Substitutions in a minibinder against a DsbD N-terminal domain-containing protein

The target is a thiol:disulfide interchange protein DsbD N-terminal domain-containing protein from Sphingomonadaceae.

Target sequence: MTLMNGAAVSVKRGVILGLAALIAGGGQAWAQAPNGAQTVAWSVAPISLAGKSGRALVQLRGAVRDGWHVYALKQHENGPTPLLVAVEPNLVAQPAGAAAGSAPIVARDAAFNLDTAYYAGNFTISLPVRIKPGAQAGRQTIPISVRFQTCNGQTCQPPKTLHLTADVIAGEGR

Starting binder sequence: MEPDEYDLIVEYKGKEYRVKAKRNEDGTYTFRVDDKEFSFFVEKRGDRIYYLMLQPGKMKEEDGKLYVKIR

Predicted structure:
């Protein structure tokens, strides 16, 4: 499956259903796969609006390749690399809390001989950010990093870091 | 944390091997035991360094030596 959201899984029209209030325009990035295969298709929701407090939620989506799983935000310290989603240093926004995600699957993982938490298929991560004092108002871009690790049950890829951008609408100072 | 190589004490199928793991261009490390190839990566988590296999297997550091157990 080589649709705009991922290798084997797909672009879904269902994402647009309902009152899809403000998910428009944002960056999409693919995890680099030197051998030509991607294990997760990543995208960022188009625009995050800052409220009066200056807070906004950046929404990150992932679609995991069939047969693979990506490790979730919390892991045993001797387990796989946990998913890390963070705002990178910039002039517009700063972190405003821990990332939170869809409920993961928790199961015995033969690759690590541990119970691990992971995603297979589609999932979402929310990243709270706050607009910095002095940031310019209006539409701004902020840099986001995603560090992740995937396995297929027999072998793992090493952890990778992607650099993405998210659009936020900033008001005047907070 | 980018040494060019590591000395390993590997237990594989009940036998012990002393091998070197060499750093790959992507920063992972590869070693061979009994004509099989294995790899791991090194990651700092907090104030500790972890050595993590990319195939099933466990690593630990003890007394300045790296041990690997592969069933």
């Amino acid at each position: 499956m080589t649709l705009m959201n991922g290798a084997a899984v797909s672009v879904k029209r269902g994402v647009i259903l309902g009152l899809a209030a403000l998910i428009a325009g944002g960056g999409q990035a693919w995890a680099q796969a030197p051998n030509g295969a991607q294990t997760v298709a990543w995208s960022v929701a188009p625009i995050s609006l800052a409220g009066k407090s200056g807070r906004a939620l950046v929404q990150l989506r992932g679609a995991v390749r069939d047969g693979w799983h990506v490790y979730a935000l919390k892991q045993h310290e001797n387990g796989p690399t946990p998913l890390l989603v963070a705002v990178e240093p910039n002039l517009v926004a700063q972190p405003a809390g821990a990332a939170a995600g869809s409920a993961p699957i928790v199961a015995r993982d033969a690759a690590f001989n541990l119970d691990t938490a992971y995603y297979a298929g589609n999932f979402t991560i929310s990243l709270p950010v706050r607009i910095k004092p002095g940031a310019q108002a209006g539409r701004q871009t902020i840099p986001i990093s995603v560090r992740f690790q995937t396995c297929n049950g027999q072998t793992c890829q090493p952890p990778k870091t992607l650099h993405l951008t998210a659009d936020v609408i900033a008001g005047e100072g907070r | 944390m980018e040494p060019d190589e590591y000395d390993l004490i590997v237990e594989y199928k009940g036998k012990e091997y002393r091998v070197k793991a060499k750093r790959n261009e992507d920063g992972t490390y590869t070693f061979r035991v009994d004509d099989k190839e294995f790899s791991f990566f090194v990651e700092k988590r907090g104030d500790r360094i972890y050595y993590l296999m990319l195939q099933p297997g466990k690593m630990k550091e003890e007394d300045g030596k790296l041990y690997v157990k592969i069933r």

All structures and binding outcomes described here are computational predictions, and none has been measured.

The first variant combines p.Tyr50His, p.Leu54Lys and p.Gly57Asp. In the starting binder, Tyr50 rests against target Glu77 and Asn78, Leu54 lies on target Cys156 and Pro158, and Gly57 grazes target Ala111. The combination is predicted to be strongly damaging. No reliable complex emerges, and the loss cannot be assigned to any one substitution.

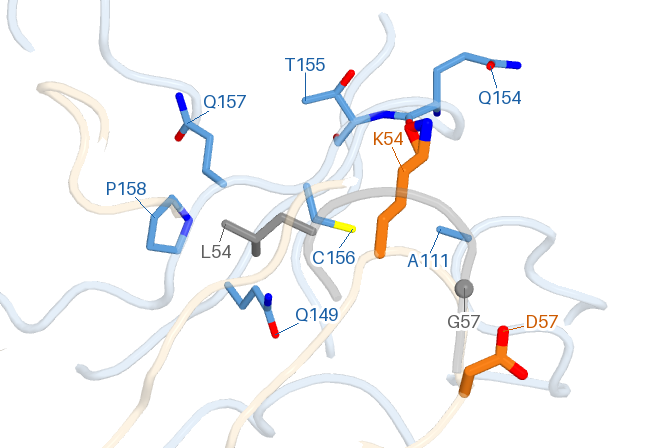
Binder substitutions p.Leu54Lys and p.Gly57Asp, with old side chains in gray, new ones in orange, and target residues including Ala111, Cys156 and Pro158 in blue. Each close-up shows one of several predicted models, with close polar atoms joined by dashes; only those that persist from model to model count as bonds in the text.

The next variant makes p.Leu54Asn alone in the starting design. Besides its nonpolar contacts, this loop leucine forms backbone hydrogen bonds with target Thr155 and Cys156. The substitution is predicted to be severely damaging. The binder has no dependable placement, which suggests that a short polar amide cannot replace a hydrophobic side chain beside target Pro158.

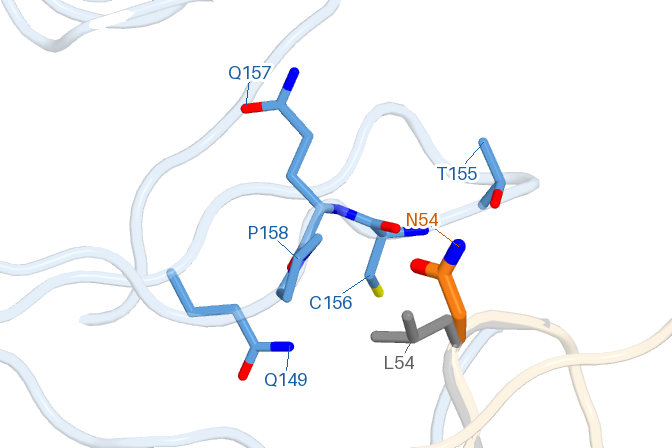
Substitution p.Leu54Asn, overlaid on the earlier pose near target Thr155, Cys156 and Pro158.

Substitution p.Leu52Phe alters a leucine on the binder's fifth strand that only brushes target Asn78 and Gly79. It is predicted to be damaging. The ring packs against both residues and target Phe112, but the binder shifts and its Leu54 loses the backbone hydrogen bond to target Thr155. The added bulk may cost more in overall fit than it gains locally.

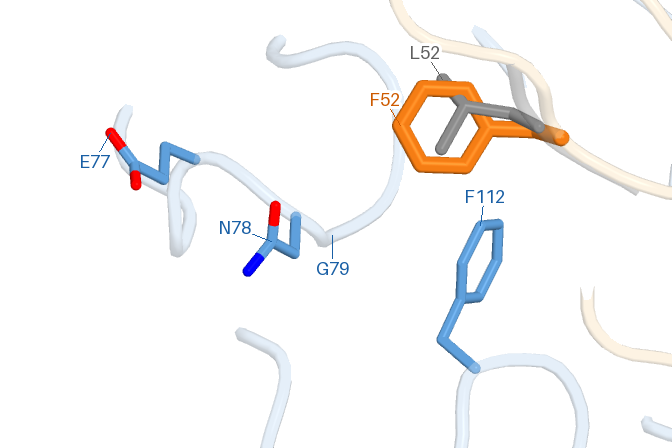
Substitution p.Leu52Phe with target Glu77, Asn78, Gly79 and Phe112.

With p.Leu54Met, the leucine lying on target Cys156 and Pro158 gives way to an unbranched hydrophobic residue. This is predicted to be advantageous, and the variant becomes the running best. In a shifted pose, Met54 keeps the Pro158 contact without the leucine's backbone hydrogen bonds. Binder Phe41 moves from target Gln149 and Pro159 onto Cys156, Gln157 and Pro158, while binder Thr28 draws back from Pro158. Methionine probably preserves the nonpolar contact while being flexible enough to let the binder settle differently.

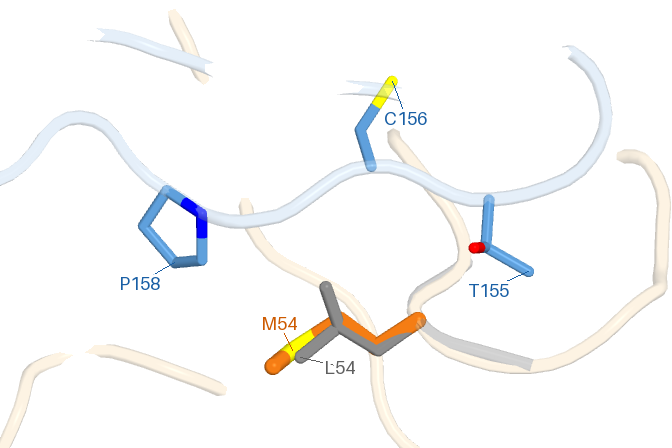
Substitution p.Leu54Met in the new pose, with target Thr155, Cys156 and Pro158.

On this background, p.Glu43Trp replaces a fourth-strand glutamate that hydrogen bonds to target Thr81 and Gln149. The change is predicted to be strongly damaging, and no credible binding arrangement is found. A large indole is probably unable to fit this polar site or reproduce its hydrogen bonds.

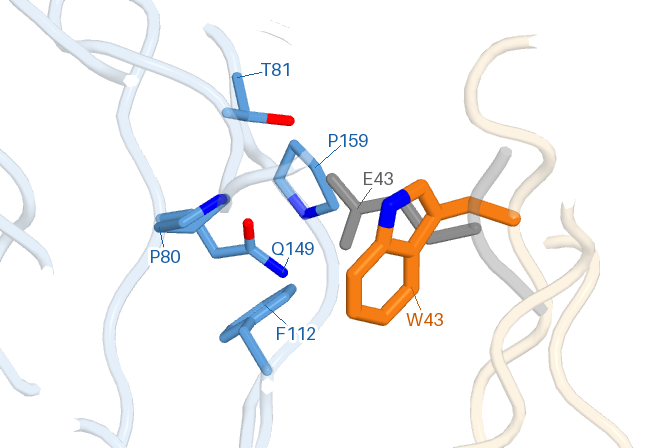
Substitution p.Glu43Trp, overlaid on the earlier pose near target Thr81, Gln149 and Pro159.

Binder Gly57, a loop residue now in faint contact with target Gln154, is changed by itself in p.Gly57Asp. This variant is predicted to be severely damaging, leaving the binder's position uncertain. So slight a contact does not explain the result. The loop may need the backbone freedom of glycine, or may accommodate a negative charge poorly.

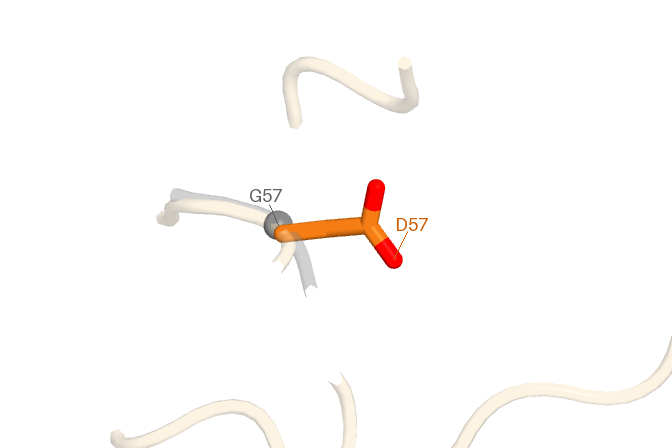
Substitution p.Gly57Asp, overlaid on the earlier pose with no target residue close enough to draw.

Another variant joins p.Thr28Val, p.Asp34Glu and p.Asp47Thr. Binder Thr28 grazes target Pro158, binder Asp34 has no persistent target contact, and binder Asp47 hydrogen bonds to target Asn78 through both backbone and side chain. Together they are predicted to be advantageous, and all three pass into the running best. Val28 still grazes Pro158, Glu34 remains free of steady contacts, and Thr47 keeps the bonds to Asn78. These unchanged contacts neither account for the gain nor single out a substitution.

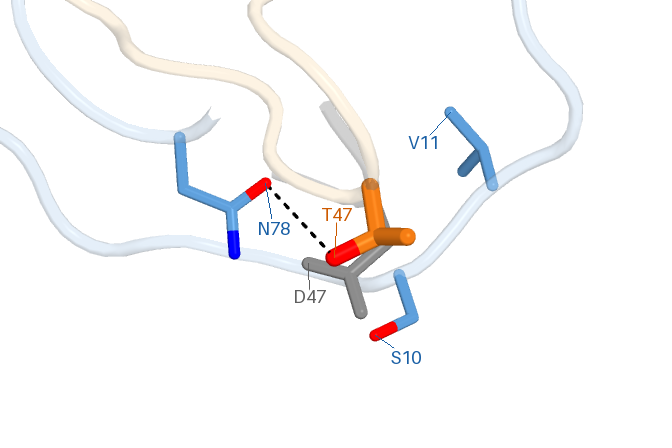
Substitution p.Asp47Thr in the new pose, with target Ser10, Val11 and Asn78.

In the running best, binder Leu52 sits against target Phe112 and Cys156, and p.Leu52Asn gives it a polar side chain of similar shape. The exchange is predicted to be strongly damaging. No well-defined complex results, plausibly because an amide gives up its water against these nonpolar neighbours without finding replacement hydrogen bonds.

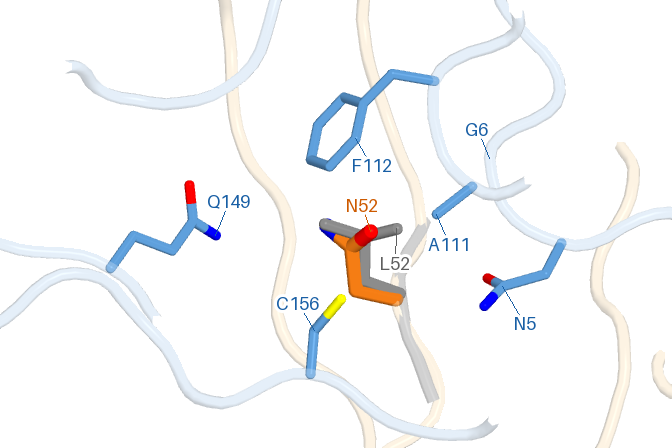
Substitution p.Leu52Asn, overlaid on the earlier pose near target Phe112 and Cys156.

Substitution p.Leu52Tyr places a phenol ring where the same leucine meets target Phe112 and Cys156. It is predicted to be severely damaging, and the binder again cannot be placed reliably. The site may lack both room for the ring and a partner for its hydroxyl.

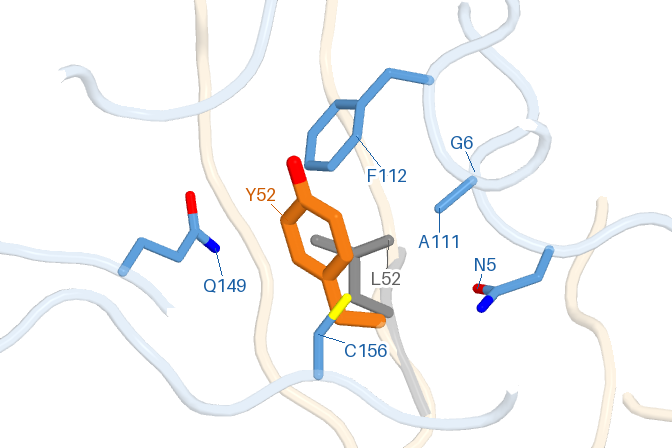
Substitution p.Leu52Tyr, overlaid on the earlier pose near target Ala111, Phe112 and Cys156.

The next variant revisits p.Leu52Phe, now that the leucine contacts target Phe112 and Cys156. Here it is predicted to be strongly damaging. Phe52 retains both neighbours, but binder Glu43 loses a hydrogen bond to the backbone of target Thr81, and binder Met53 loses its backbone pairing with target Cys156. Since hydrophobic character is preserved, the likelier problem is a bulky, rigid ring that pushes nearby bonding partners apart.

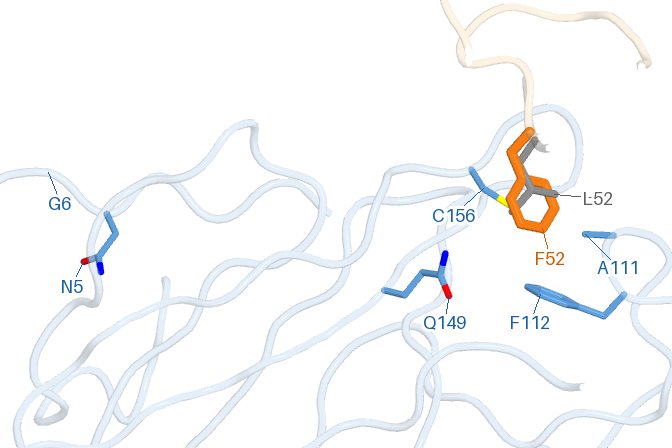
Substitution p.Leu52Phe with target Phe112, Gln149 and Cys156.

In p.Glu43Gln, a neutral amide replaces the carboxylate that bonds to target Gln149 and to both the side chain and backbone of target Thr81. The substitution is predicted to be advantageous and is carried forward in the running best. Gln43 gives up the backbone bond, keeps the others and packs against target Pro159, while a shift in pose brings binder Arg48 onto target Leu114. Glutamine probably suits the site because it offers the same reach and can hydrogen bond without the cost of burying a charge.

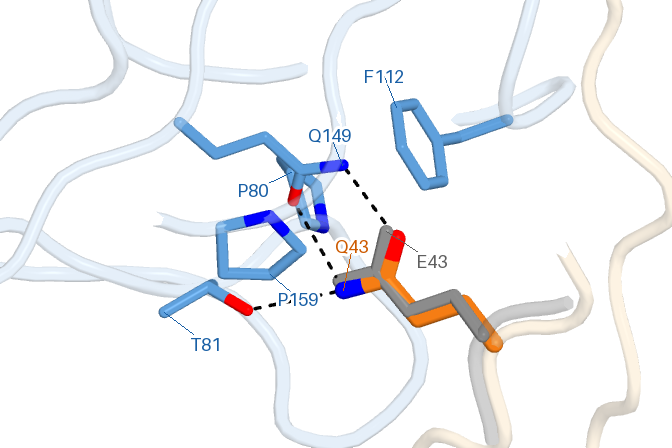
Substitution p.Glu43Gln with target Thr81, Gln149 and Pro159.

Substitutions p.Asn24Arg, p.Glu37Val and p.Phe41Val are then made together. Binder Asn24 and Glu37 have no lasting target contacts, whereas Phe41 covers target Cys156, Gln157 and Pro158. The set is predicted to be severely damaging. The binder adopts a different pose, with its Arg24 bonding to the backbone of target Val87 and touching target Pro95, its Val37 on target Pro89, and its Val41 on target Leu84. Loss of the aromatic ring may release the original site, although this variant does not isolate that effect.

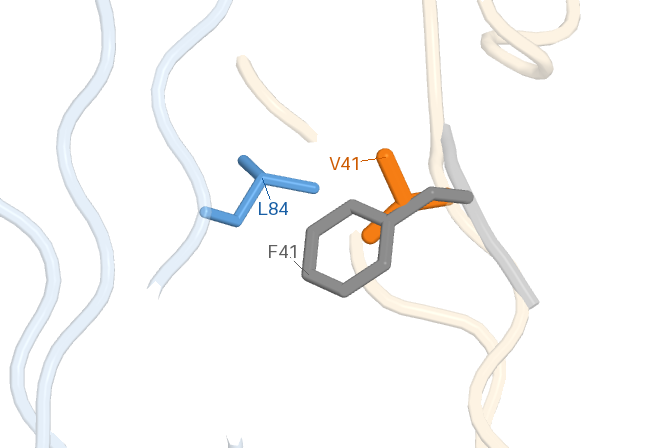
Substitution p.Phe41Val in the new pose, with target Leu84.

The single substitution p.Phe41Asp exchanges the ring spanning target Cys156 to Pro158 for a small acid. It is predicted to be strongly damaging, with no trustworthy pose remaining. This stretch of the target appears to need a broad nonpolar partner, which a short charged side chain cannot supply.

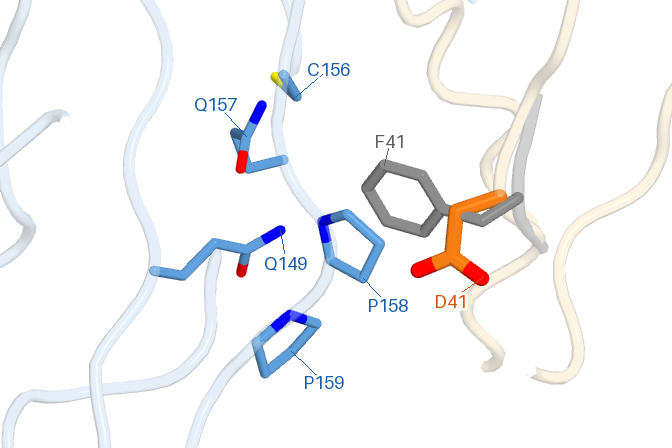
Substitution p.Phe41Asp, overlaid on the earlier pose near target Cys156, Gln157 and Pro158.

On the same binder strand, p.Phe38Trp enlarges an aromatic residue that makes no consistent target contact. The change is predicted to be tolerated, with essentially no difference from the running best, and is not retained. Although the pose shifts, Trp38 also finds no steady partner, which probably explains why its extra size matters little.

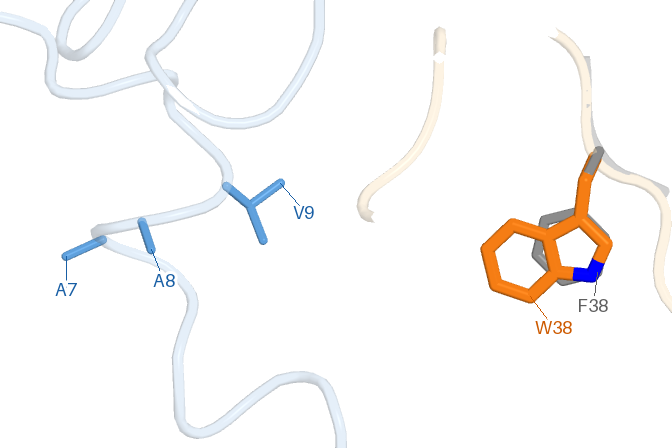
Substitution p.Phe38Trp with target Ala7, Ala8 and Val9.

Substitution p.Tyr50Ile replaces a tyrosine that lies against target Phe112 and hydrogen bonds to the backbones of target Asn78 and Phe112. It is predicted to be damaging. Ile50 maintains the packing but cannot form those bonds. As the pose shifts, binder Arg45 and Arg48 gain bonds to the backbones of target His76 and Asn78, respectively, and Arg48 leaves target Leu114. The new bonds apparently fail to compensate for a tyrosine that links two target loops.

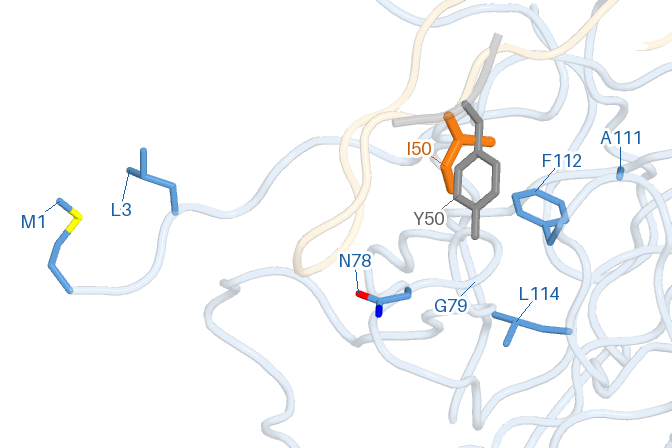
Substitution p.Tyr50Ile with target Asn78, Phe112 and Leu114.

A further variant carries p.Ser39Ala, p.Phe41Val and p.Gly57Leu. In the binder, Ser39 has no stable target contact, Phe41 covers target Cys156 to Pro158, and Gly57 lightly meets target Gln154. The combination is predicted to be severely damaging and yields no convincing complex. Earlier single substitutions make the loss of either Phe41 or Gly57 a plausible cause, but their contributions cannot be separated.

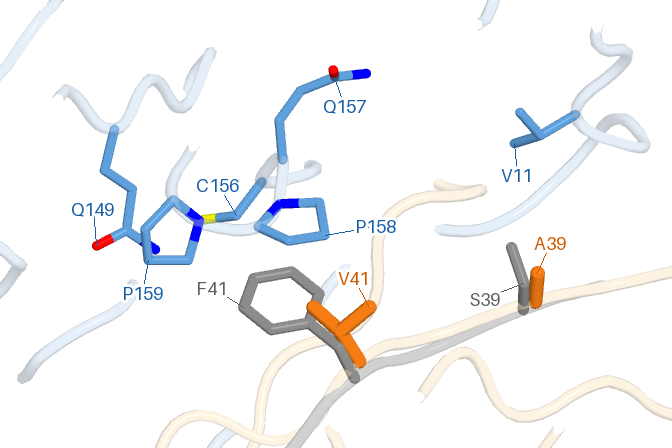
Substitutions p.Phe41Val and p.Ser39Ala, overlaid on the earlier pose near target Cys156, Gln157 and Pro158.

Substitutions p.Gln55Pro, p.Pro56Lys and p.Glu61Phe alter a binder loop and the following strand. Gln55 skims target Gln154 and Thr155, binder Pro56 rests on Thr155, and binder Glu61 has no regular target partner. This variant is predicted to be strongly damaging, and its placement on the target is unresolved. Moving the proline could reshape the loop that holds binder Met54, though no individual substitution is isolated.

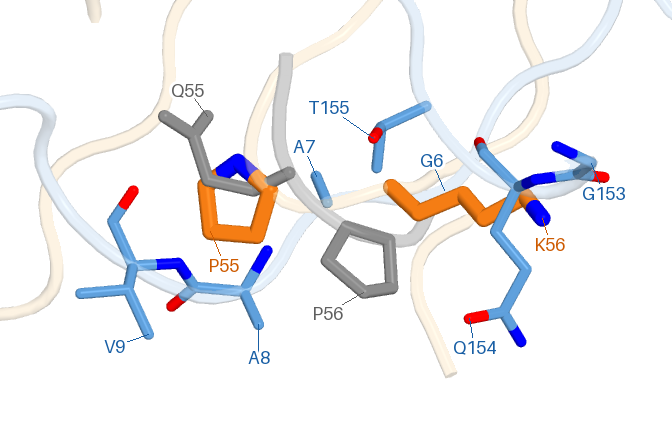
Substitutions p.Pro56Lys and p.Gln55Pro, overlaid on the earlier pose near target Gly153, Gln154 and Thr155.

With p.Leu52His, an imidazole replaces the leucine that contacts target Phe112 and Cys156. The substitution is predicted to be damaging. His52 keeps both contacts, but binder Gln43 no longer packs against target Pro159. Histidine is smaller than phenylalanine or tyrosine and offers more packing surface than asparagine, which may limit the penalty, yet its flat polar ring seems a poorer match than leucine.

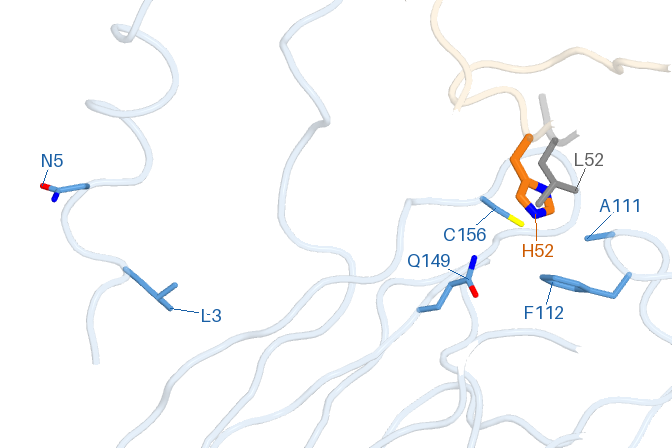
Substitution p.Leu52His with target Phe112, Gln149 and Cys156.

The best design overall carries p.Thr28Val, p.Asp34Glu, p.Glu43Gln, p.Asp47Thr and p.Leu54Met. Relative to the starting binder, this set is predicted to be strongly advantageous, and the interface is modelled with confidence.

Final binder sequence: MEPDEYDLIVEYKGKEYRVKAKRNEDGVYTFRVEDKEFSFFVQKRGTRIYYLMMQPGKMKEEDGKLYVKIR

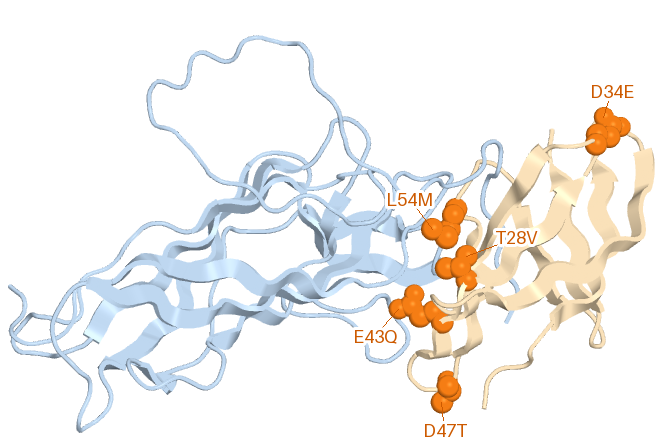
The whole final complex, with the target in pale blue, the binder in pale orange, and side chains that differ from the start as orange spheres.

The predictions favor a binder that covers the target's Thr155 to Pro158 segment and Phe112 with well-fitted nonpolar side chains. In the binder, this means a broad ring at position 41 over target Cys156 to Pro158, leucine at position 52 against target Phe112 and Cys156, and flexible methionine at position 54 on target Pro158. Binder Met53 adds a backbone pairing with target Cys156, and binder Pro56 rests on target Thr155.

Beside this patch, the predictions favor hydrogen-bonding residues: neutral glutamine at binder position 43 for target Thr81 and Gln149, and tyrosine at position 50 to bridge the backbones of target Asn78 and Phe112. The modelled interface also has binder Arg45, Gly46 and Thr47 bonding along the target's Glu77 to Pro80 loop, and binder Arg48 reaching target Asn78, Phe112 and Leu114, although none of these binder positions is varied alone.

The predictions disfavor rings or polar groups at binder position 52, asparagine at 54, tryptophan at 43, and loss of the aromatic residue at 41 or 50. They also favor keeping Gly57 despite its minimal contact. An added local contact is not expected to be enough if it comes at the expense of the surrounding hydrogen bonds and packing.